# Reading a Two-Helix Binder Against a Bacterial Multidrug Transporter

The target is a multidrug transporter from bacteria, and the sequence shown may be one domain of it.

Target sequence: MYKPLESDWRLFKKKIIGWQERYMERLLDEYANCLDRDLPVSTKFWALEKRINSDKKKPGVRLMLSRSNMVFDIARLINDGAISIEEISDFSEELKETINFFHEIE

Starting binder sequence: DAEEELERLKEAFEFLQEIMRVLIALVRALEERGGDDGAMDELKRIARALFVIYSDVSEEIFDEEEEEEEEEQ

In silico complex, binder last:
């Protein structure tokens, strides 16, 4: 069974709340822009509902923290644009190498 | 029952993680040996597909946990 470094886990727990707050702030900005469009009110209402329902499932909005999931959760955060690869510079080389693999297969 | 189905889904999720780890190790080993570029390209495409599936399964577990909590309410 895979066991991540405790230093990576502690760093992840420290950073994840800030990463999620920033991502959700960006989402709220996008929702506000959606509402400003020159479209029927009902169209905007249902588009927003659909958008929120999709976004709430993303790791940048809601995440069950797990040591075994951590590296894949980080990969998903980068894939979604919630964080950039430069934001994991303080993590172990082992973790960064695994994340680099996911970056390569994009 | 819903609880058993969620546990089985979580077990499948962990198995997907192990498959992903094995595939990453395989690609890295092939790269070290100067492997066939065509074979490496195919393995990377499979890894991308598995990553997409992994992400979808993670969202499914999220949905199943919400349904289980609602039934308990």
């Amino acid at each position: 069974m895979y066991k991540p470094l405790e230093s990576d886990w502690r760093l992840f727990k420290k950073k994840i709340i800030g990463w999620q707050e920033r991502y959700m702030e960006r989402l709220l900005d996008e929702y506000a822009n959606c509402l400003d469009r020159d479209l029927p009110v009902s169209t905007k209402f249902w588009a927003l509902e659909k958008r929120i329902n999709s976004d709430k499932k993303k790791p940048g909005v809601r995440l069950m923290l797990s040591r075994s999931n951590m590296v894949f959760d980080i990969a998903r955060l980068i894939n979604d644009g919630a964080i950039s690869i430069e934001e994991i510079s303080d993590f172990s080389e082992e973790l960064k190498e695994t994340i680099n693999f996911f970056h390569e297969i994009e | 029952d819903a609880e058993e189905e969620l546990e089985r889904l979580k077990e499948a999720f962990e198995f997907l993680q192990e498959i992903m780890r094995v595939l990453i190790a395989l690609v890295r080993a092939l790269e070290e040996r100067g492997g066939d570029d065509g074979a490496m390209d195919e393995l990377k495409r499979i890894a991308r597909a598995l990553f997409v599936i992994y992400s979808d399964v993670s969202e499914e577990i999220f949905d199943e946990e919400e349904e289980e909590e609602e039934e308990e309410q």

The structures and the binding effects described here are both computed by a prediction model, not measured, and may not reflect real binding.

## Helix 2 against Phe101 and Phe102

The first mutant, A47R/R48V/F51Y, was built on the starting design, which served as the first reference. All three positions lie on the binder's helix 2. Ala47 lay against the target's Phe101, Arg48 against Ile105, and Phe51 against Ala75, Arg76, Asn79 and Phe102. Per the model, binding after A47R/R48V/F51Y moved far downward relative to the reference, which was kept. The new side chains could not be placed with confidence, so their contacts are unknown. One plausible reason is that a long, charged arginine suits the space beside Phe101 poorly, where small Ala47 had fitted.

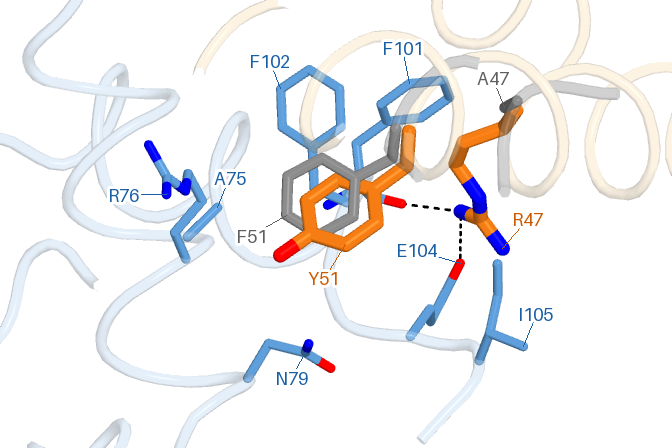
F51Y and A47R near target residues Ala75, Arg76, Phe101 and Phe102, with the old side chains in gray, the new ones in orange and the target's residues in blue. These views use one predicted model apiece and draw its polar contacts as dashes; the discussion ignores those that don't recur across predictions.

The second mutant, F13D/M20F, changed helix 1. Phe13 made only a marginal contact with the target's Asn69, while Met20 sat against Phe72 and Phe102. The predicted interaction between the target and the F13D/M20F mutant suffered badly, and the reference did not change. No reliable placement was available for either new residue. Phenylalanine is stiffer than methionine and may not have fitted between the two target aromatics, but the acid at 13 could equally be to blame.

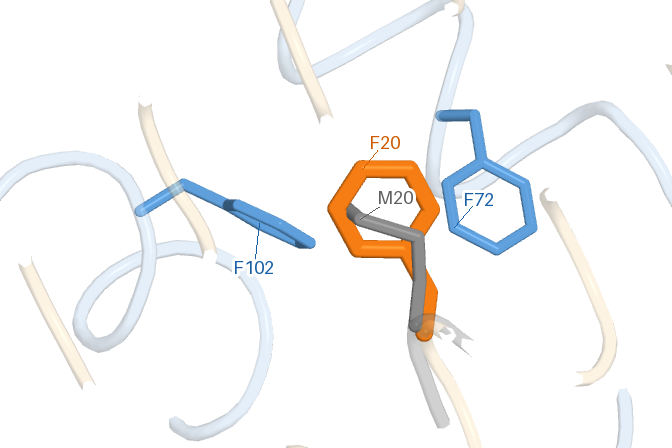
M20F beside target residues Phe72 and Phe102.

In the E18A/R48N mutant, Glu18 on helix 1 had no steady contact with the target, and Arg48 on helix 2 rested on the target's Ile105. The modelled outcome was a binder looser than the reference, by a plain margin, so neither mutation was kept. Asn48 turned up against Phe102 instead, and Arg28 lost its contact with Phe101 while gaining a hydrogen bond to Thr98. The shorter, uncharged asparagine probably could not replace what the long arginine offered.

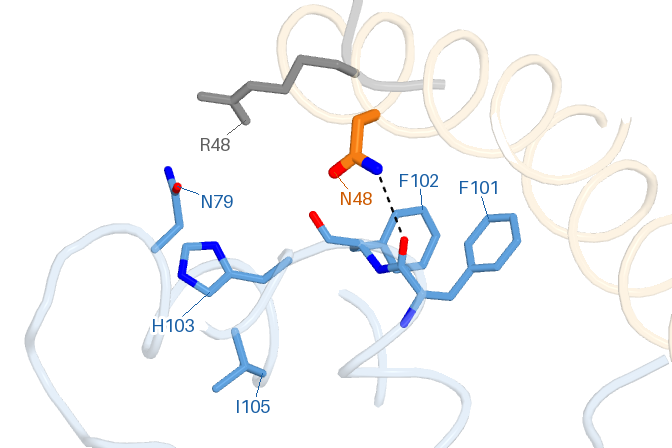
R48N near target residues Phe101, Phe102 and Ile105.

## Asn69, Phe72 and the Lys57 loop

The Q17N/Y54F mutant touched both helices. Gln17 hydrogen-bonded to the target's Asn69 and lay on Phe72; Tyr54 lay on Phe72 and Arg76. Together, Q17N/Y54F strongly compromised predicted affinity for the target, and the reference stood. The model gave no trustworthy position for either new side chain. Y54F removes only a hydroxyl and Q17N only shortens an amide, so the contacts do not explain so large a loss.

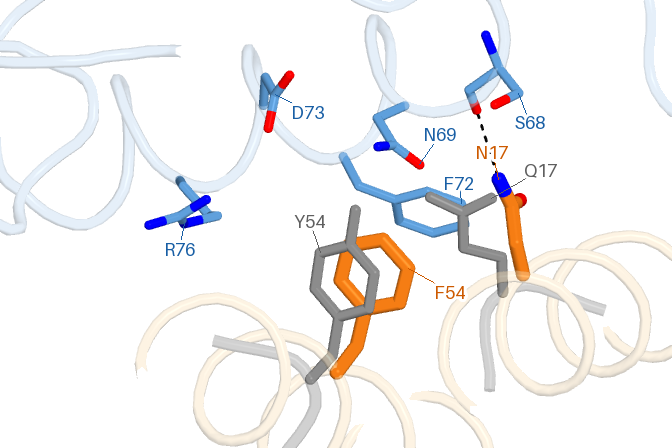
Y54F and Q17N near target residues Ser68, Asn69, Phe72 and Arg76.

V27A/E59T followed. Val27 on helix 1 sat against the target's Phe101, and Glu59 on helix 2 against Lys57. After V27A/E59T, the binder was expected to hold on to the target far more loosely than the reference did, and it was set aside. The new contacts could not be read with confidence. Two losses are plausible: alanine offers Phe101 less hydrophobic surface, and threonine brings no negative charge to Lys57.

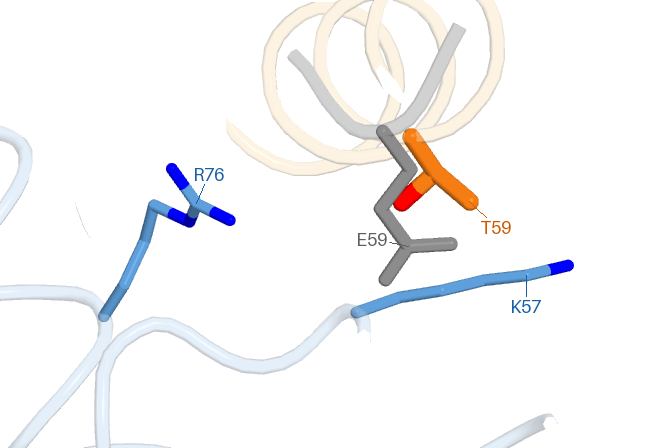
E59T near target residues Lys57 and Arg76.

The mutant I24V/F51Y/Y54W changed three residues facing the aromatic part of the target. Ile24 touched Phe101 and Phe102; Phe51 touched Ala75, Arg76, Asn79 and Phe102; Tyr54 touched Phe72 and Arg76. The binding outlook for I24V/F51Y/Y54W was strongly negative in the model, and the reference was retained. Val24 kept only Phe101 and Tyr51 only Phe102, whereas Trp54 kept both of its partners. The added hydroxyl at 51 may sit poorly in a largely hydrophobic spot, though the three mutations cannot be separated.

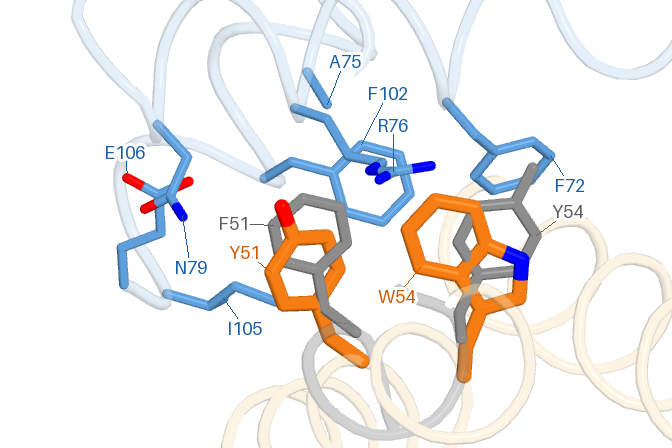
F51Y and Y54W near target residues Phe72, Ala75, Arg76, Asn79 and Phe102.

## The arginines of helix 1 and the middle of helix 2

R21G/R28A/S58P removed several polar contacts at once. Arg21 lay on the target's Tyr2 and Phe72, and its side chain hydrogen-bonded to the backbone of Ser68. Arg28 paired with Glu104, touched Phe101 and hydrogen-bonded to the backbone of Glu97. Ser58, on helix 2, hydrogen-bonded to Arg76. Per the model, binding after R21G/R28A/S58P moved far downward relative to the reference, which remained in place. The new residues had no dependable placement. Glycine and alanine cannot supply the charge or reach of arginine, which probably accounts for part of the loss.

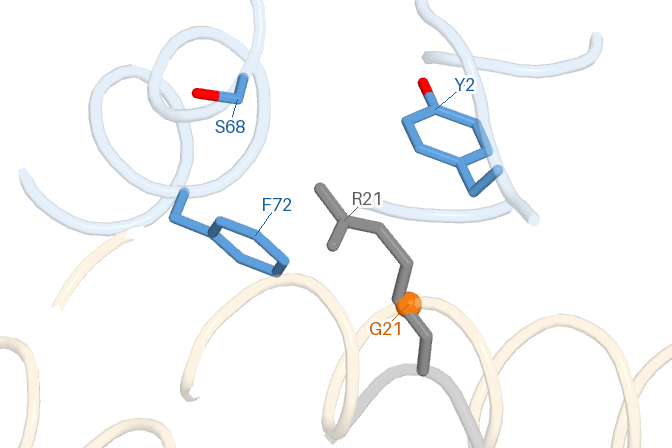
R21G near target residues Tyr2, Ser68 and Phe72.

F51H/D63G altered helix 2 at two distant points. Phe51 lay among the target's Ala75, Arg76, Asn79 and Phe102, and Asp63 formed a salt bridge with Lys57. The predicted interaction between the target and the F51H/D63G mutant suffered heavily, so the reference was unchanged. His51 still touched Ala75, Arg76 and Phe102, and gained a hydrogen bond to the backbone of Phe72; Gly63 had almost no contact with Lys57. Histidine is more polar than phenylalanine, which may suit this hydrophobic spot less well, and the lost salt bridge may add to the cost.

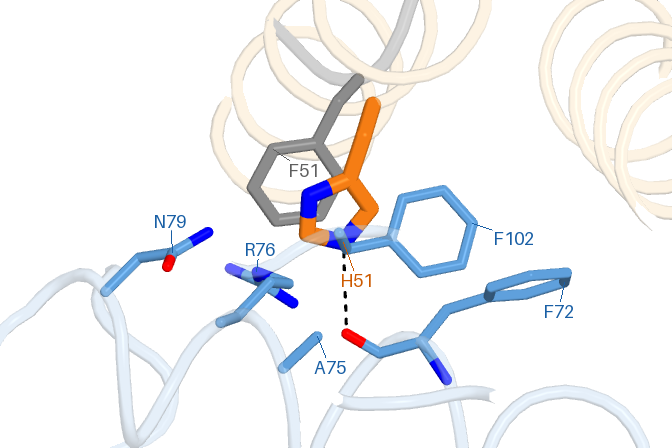
F51H near target residues Phe72, Ala75, Arg76, Asn79 and Phe102.

R28F/S55T/F62A came next. Arg28 paired with the target's Glu104 and also touched Phe101; Ser55 made slight contact with Arg76; Phe62 covered Arg62. The model's likely outcome was a binder much looser than the reference, and none of the three mutations was adopted. It offered no firm contacts for the new residues. Phenylalanine has no positive charge to offer Glu104, and alanine covers less of Arg62 than phenylalanine does; either could contribute.

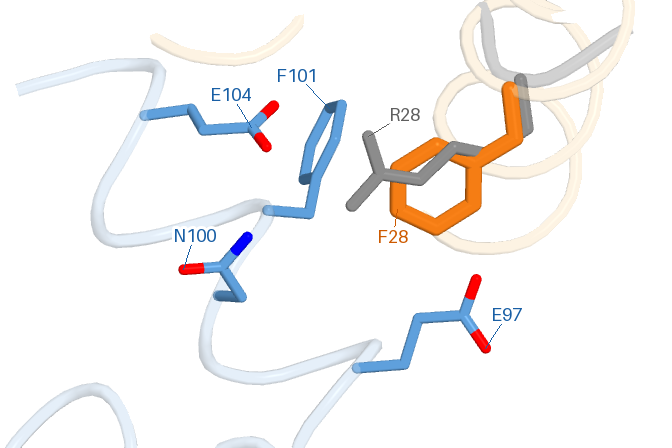
R28F, laid onto the earlier design's pose, near target residues Glu97, Phe101 and Glu104.

## Asn69 and Ser68 beside helix 1

Q17N/F62V combined a second trial of asparagine at 17 with a new residue at 62. Gln17 hydrogen-bonded to the target's Asn69 and lay on Phe72; Phe62 lay on Arg62. Together, Q17N/F62V plainly boosted predicted affinity for the target, and the mutant became the new reference, carrying both mutations forward. The side chain of Asn17 hydrogen-bonded to Asn69 and to the backbone of Ser68, while Val62 touched Lys57 and Arg62. The extra polar contact at 17 is a reasonable explanation, but nothing separates it from the change at 62.

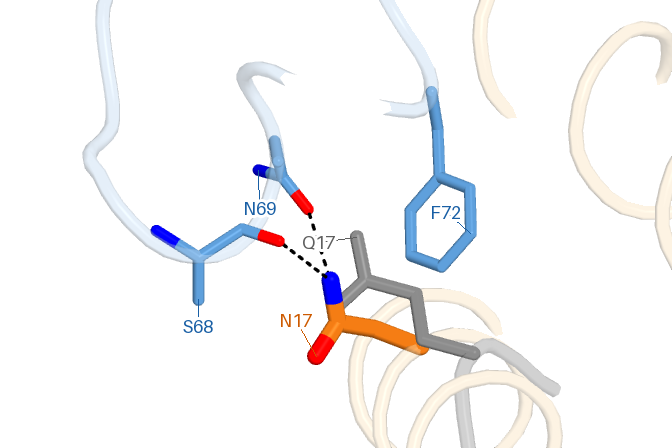
Q17N near target residues Ser68, Asn69 and Phe72.

K44R/Y54F was built on this new reference. Lys44 lay on the target's Phe101, and Tyr54 on Phe72 and Arg76, with a hydrogen bond to Asn69. After K44R/Y54F, the binder was predicted to hold on to the target far more loosely than the reference did, and the reference was kept. Arg44 still lay on Phe101, and Phe54 still touched Asn69, Phe72 and Arg76. Phenylalanine has no hydroxyl, so the lost hydrogen bond may matter, though it seems a small cause for a large effect.

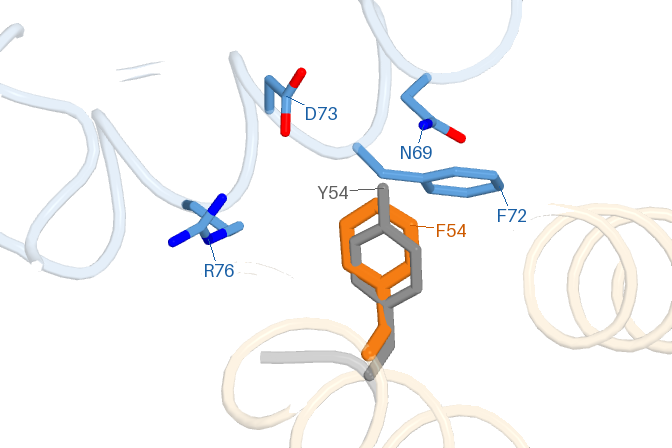
Y54F near target residues Asn69, Phe72, Asp73 and Arg76.

## Charge pairs at Glu104 and Lys58

R48A/E59A removed two charged side chains from helix 2. In the current reference, Arg48 formed a salt bridge with the target's Glu104, hydrogen-bonded to the backbone of Phe101 and touched Phe102. Glu59 paired with Lys58 and lay on Lys57. The binding outlook for R48A/E59A was strongly negative in the model, and the reference stayed as it was. Ala48 touched only Ile105, and Ala59 only Lys57. Losing two salt bridges at once is the likely reason.

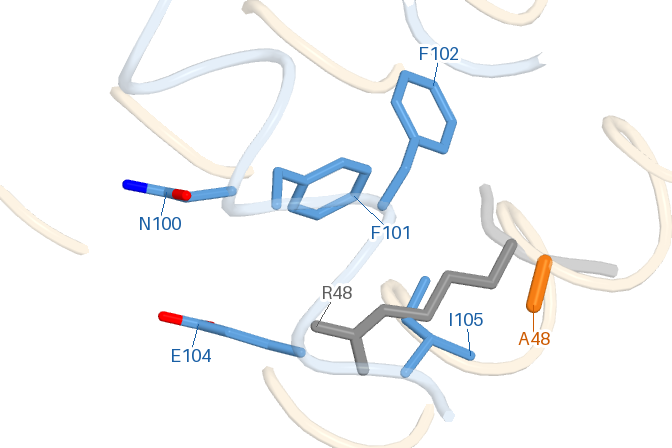
R48A near target residues Phe101, Phe102, Glu104 and Ile105.

I24V/K44R/Y54F repeated the earlier pair of mutations at 44 and 54 and added one at 24. Ile24 touched the target's Tyr2, Phe72, Thr98, Phe101 and Phe102; Lys44 lay on Phe101; Tyr54 hydrogen-bonded to Asn69 and lay on Phe72 and Arg76. Per the model, binding after I24V/K44R/Y54F moved far downward relative to the reference, which was kept. Val24 touched only Phe101 and Phe102, while Arg44 and Phe54 behaved as before. Valine's smaller surface may have cost something, but K44R/Y54F had already fared about as badly without it.

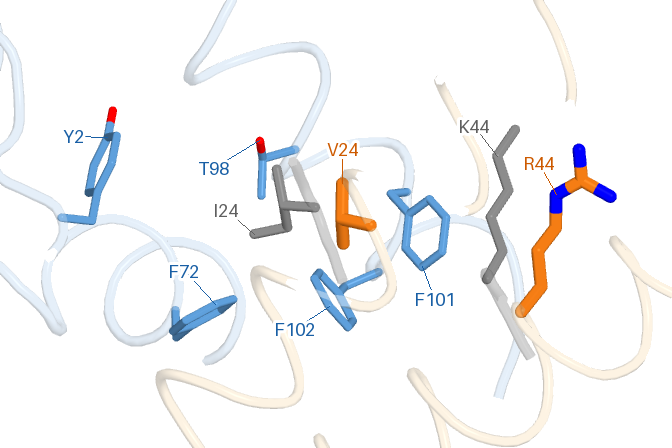
I24V and K44R near target residues Tyr2, Phe72, Thr98, Phe101 and Phe102.

## The outer contacts, from Asn69 to Lys57

F13E/D63F changed one residue near each end of the contact area. Phe13 lay on the target's Asn69, and Asp63 paired with Lys57. The predicted interaction between the target and the F13E/D63F mutant suffered plainly, and the reference held. Glu13 almost lost touch with Asn69, while Phe63 stayed against Lys57 without the salt bridge. The weakened contact at Asn69 may be part of the reason, but the two mutations were not separated.

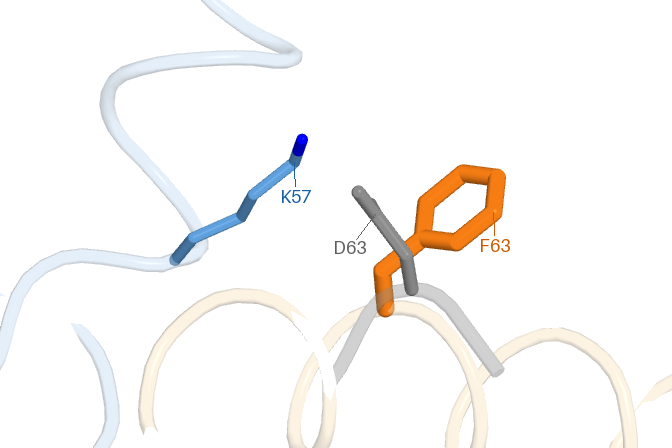
D63F beside target residue Lys57.

I24Y/R48H/S55W placed three larger or differently shaped rings in the interface. Ile24 touched the target's Tyr2, Phe72, Thr98, Phe101 and Phe102; Arg48 paired with Glu104 and hydrogen-bonded to the backbone of Phe101; Ser55 lay on Arg76. The modelled outcome was a binder about on par with the reference, so the reference was not replaced. Tyr24 kept Thr98, Phe101 and Phe102. His48 kept its hydrogen bond but lost the salt bridge, and Trp55 reached Pro59, Phe72, Asp73 and Arg76. The broad contact made by tryptophan may have offset losses elsewhere.

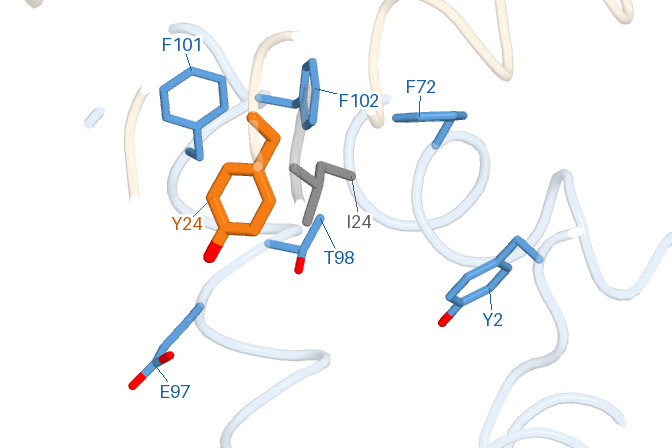
I24Y near target residues Tyr2, Phe72, Thr98, Phe101 and Phe102.

In R21T/Y54F, Arg21 touched the target's Met1, Tyr2, Ser68 and Phe72, and its side chain hydrogen-bonded to the backbone of Tyr2. Tyr54 hydrogen-bonded to Asn69 and lay on Phe72 and Arg76. Together, R21T/Y54F plainly compromised predicted affinity for the target, and neither mutation was kept. Thr21 touched only Tyr2, and Phe54 kept its contacts without the hydrogen bond. Threonine is much shorter than arginine and uncharged, which probably explains the contacts lost at 21.

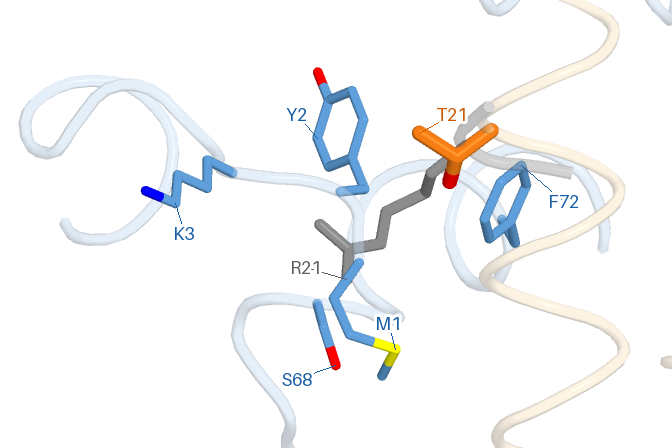
R21T near target residues Met1, Tyr2, Ser68 and Phe72.

L9D/F13Q/E14A worked along the start of helix 1. Leu9 and Glu14 had no steady contact with the target, and Phe13 lay on Asn69. After L9D/F13Q/E14A, the binder was predicted to hold on to the target more tightly than the reference did, by a plain margin, and it became the new reference with all three mutations. Gln13 hydrogen-bonded to Asn69; Asp9 and Ala14 still had no steady contact. A neutral amide suits the polar Asn69, a likely reason, though the other two mutations may also have contributed.

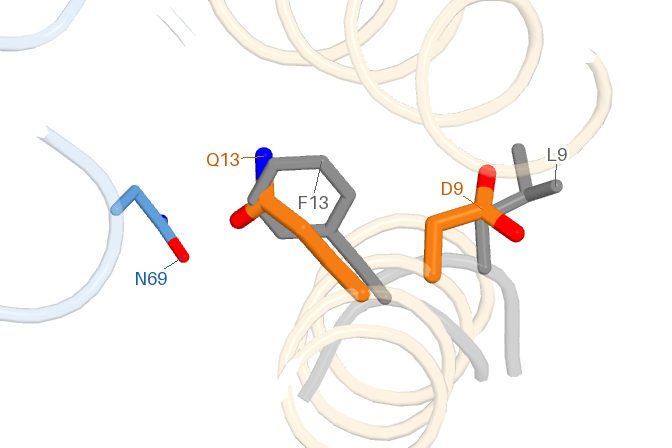
F13Q and L9D near target residue Asn69.

R28P/D63Q tested two polar positions on this reference. Arg28 now hydrogen-bonded to the target's Thr98 and no longer paired with Glu104, while Asp63 formed its salt bridge with Lys57. The binding outlook for R28P/D63Q was neutral in the model, and the reference remained. Pro28 had no steady contact, and Gln63 still lay on Lys57 without the salt bridge. Arg28 had fewer contacts to lose here than in the starting design, which may be why its removal cost so little.

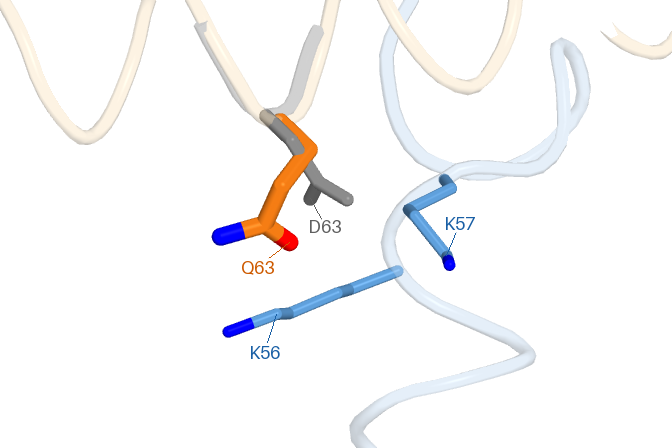
D63Q near target residues Lys56 and Lys57.

I24V/Y54F/S55T revisited three positions. Ile24 touched the target's Phe72, Phe101 and Phe102; Tyr54 lay on Asn69, Phe72 and Arg76 and hydrogen-bonded to Asp73; Ser55 lay on Arg76. Per the model, binding after I24V/Y54F/S55T moved neither up nor down relative to the reference, which was kept. Val24 held Phe101 and Phe102, Phe54 lost only its hydrogen bond, and Thr55 scarcely met Arg76. Phe51 gained contact with Phe72, which may have helped to balance the losses.

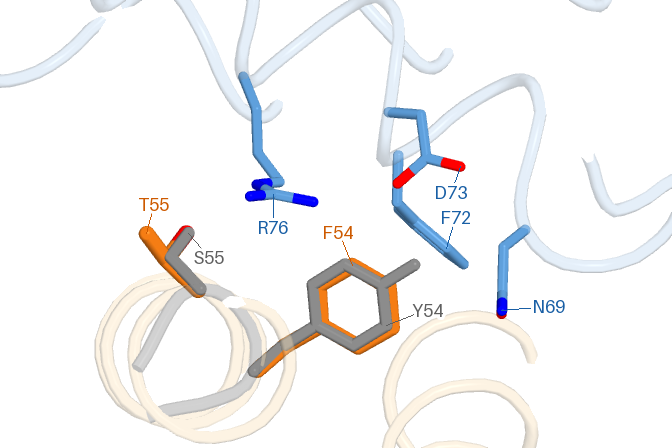
Y54F and S55T near target residues Asn69, Phe72, Asp73 and Arg76.

## The final design

The best design was therefore the L9D/F13Q/E14A mutant, which also carried Q17N and F62V. Its predicted binding was far better than that of the starting design.

Final binder sequence: DAEEELERDKEAQAFLNEIMRVLIALVRALEERGGDDGAMDELKRIARALFVIYSDVSEEIVDEEEEEEEEEQ

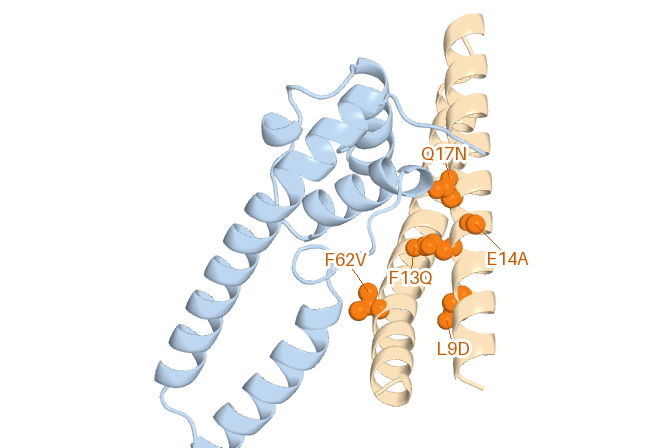
The whole final complex, with the target in pale blue, the binder in pale orange and the side chains that differ from the start shown as orange spheres.

## What this target wants from a binder

The predictions favor a hydrophobic core flanked by polar and charged contacts. At the core, Met20, Ile24, Val27, Ala47 and Phe51 meet the target's Phe72, Phe101 and Phe102. Position 51 gives the steadiest signal: tyrosine and histidine there always came with large predicted losses, though never alone. Position 24 is more forgiving, since tyrosine, and valine in one of its three trials, appeared in mutants on par with the reference.

Near Asn69, the predictions favor neutral amides, Gln13 and Asn17. Both mutants with an acid at 13 lost ground. Arg21 is best kept for its reach to Tyr2, Phe72 and Ser68. Tyr54 is a sensible choice, but its hydroxyl is of uncertain value: Y54F accompanied losses in four mutants and none in a fifth.

Toward the target's lysines, a negative charge at 59 is favored, as both neutral replacements came with large losses. Asp63 pairs with Lys57, yet glutamine was tolerated there. At 48, arginine is the safe choice; histidine was tolerated, while small or uncharged valine, asparagine and alanine accompanied losses. Arg28 seemed to matter more when it paired with Glu104 than when it did not.

What to avoid, then, is extra polarity at 51, an acid beside Asn69, and the loss of charge opposite Lys57 and Lys58. Because every mutant combined mutations, each of these lessons is a predicted tendency that single mutations would need to test.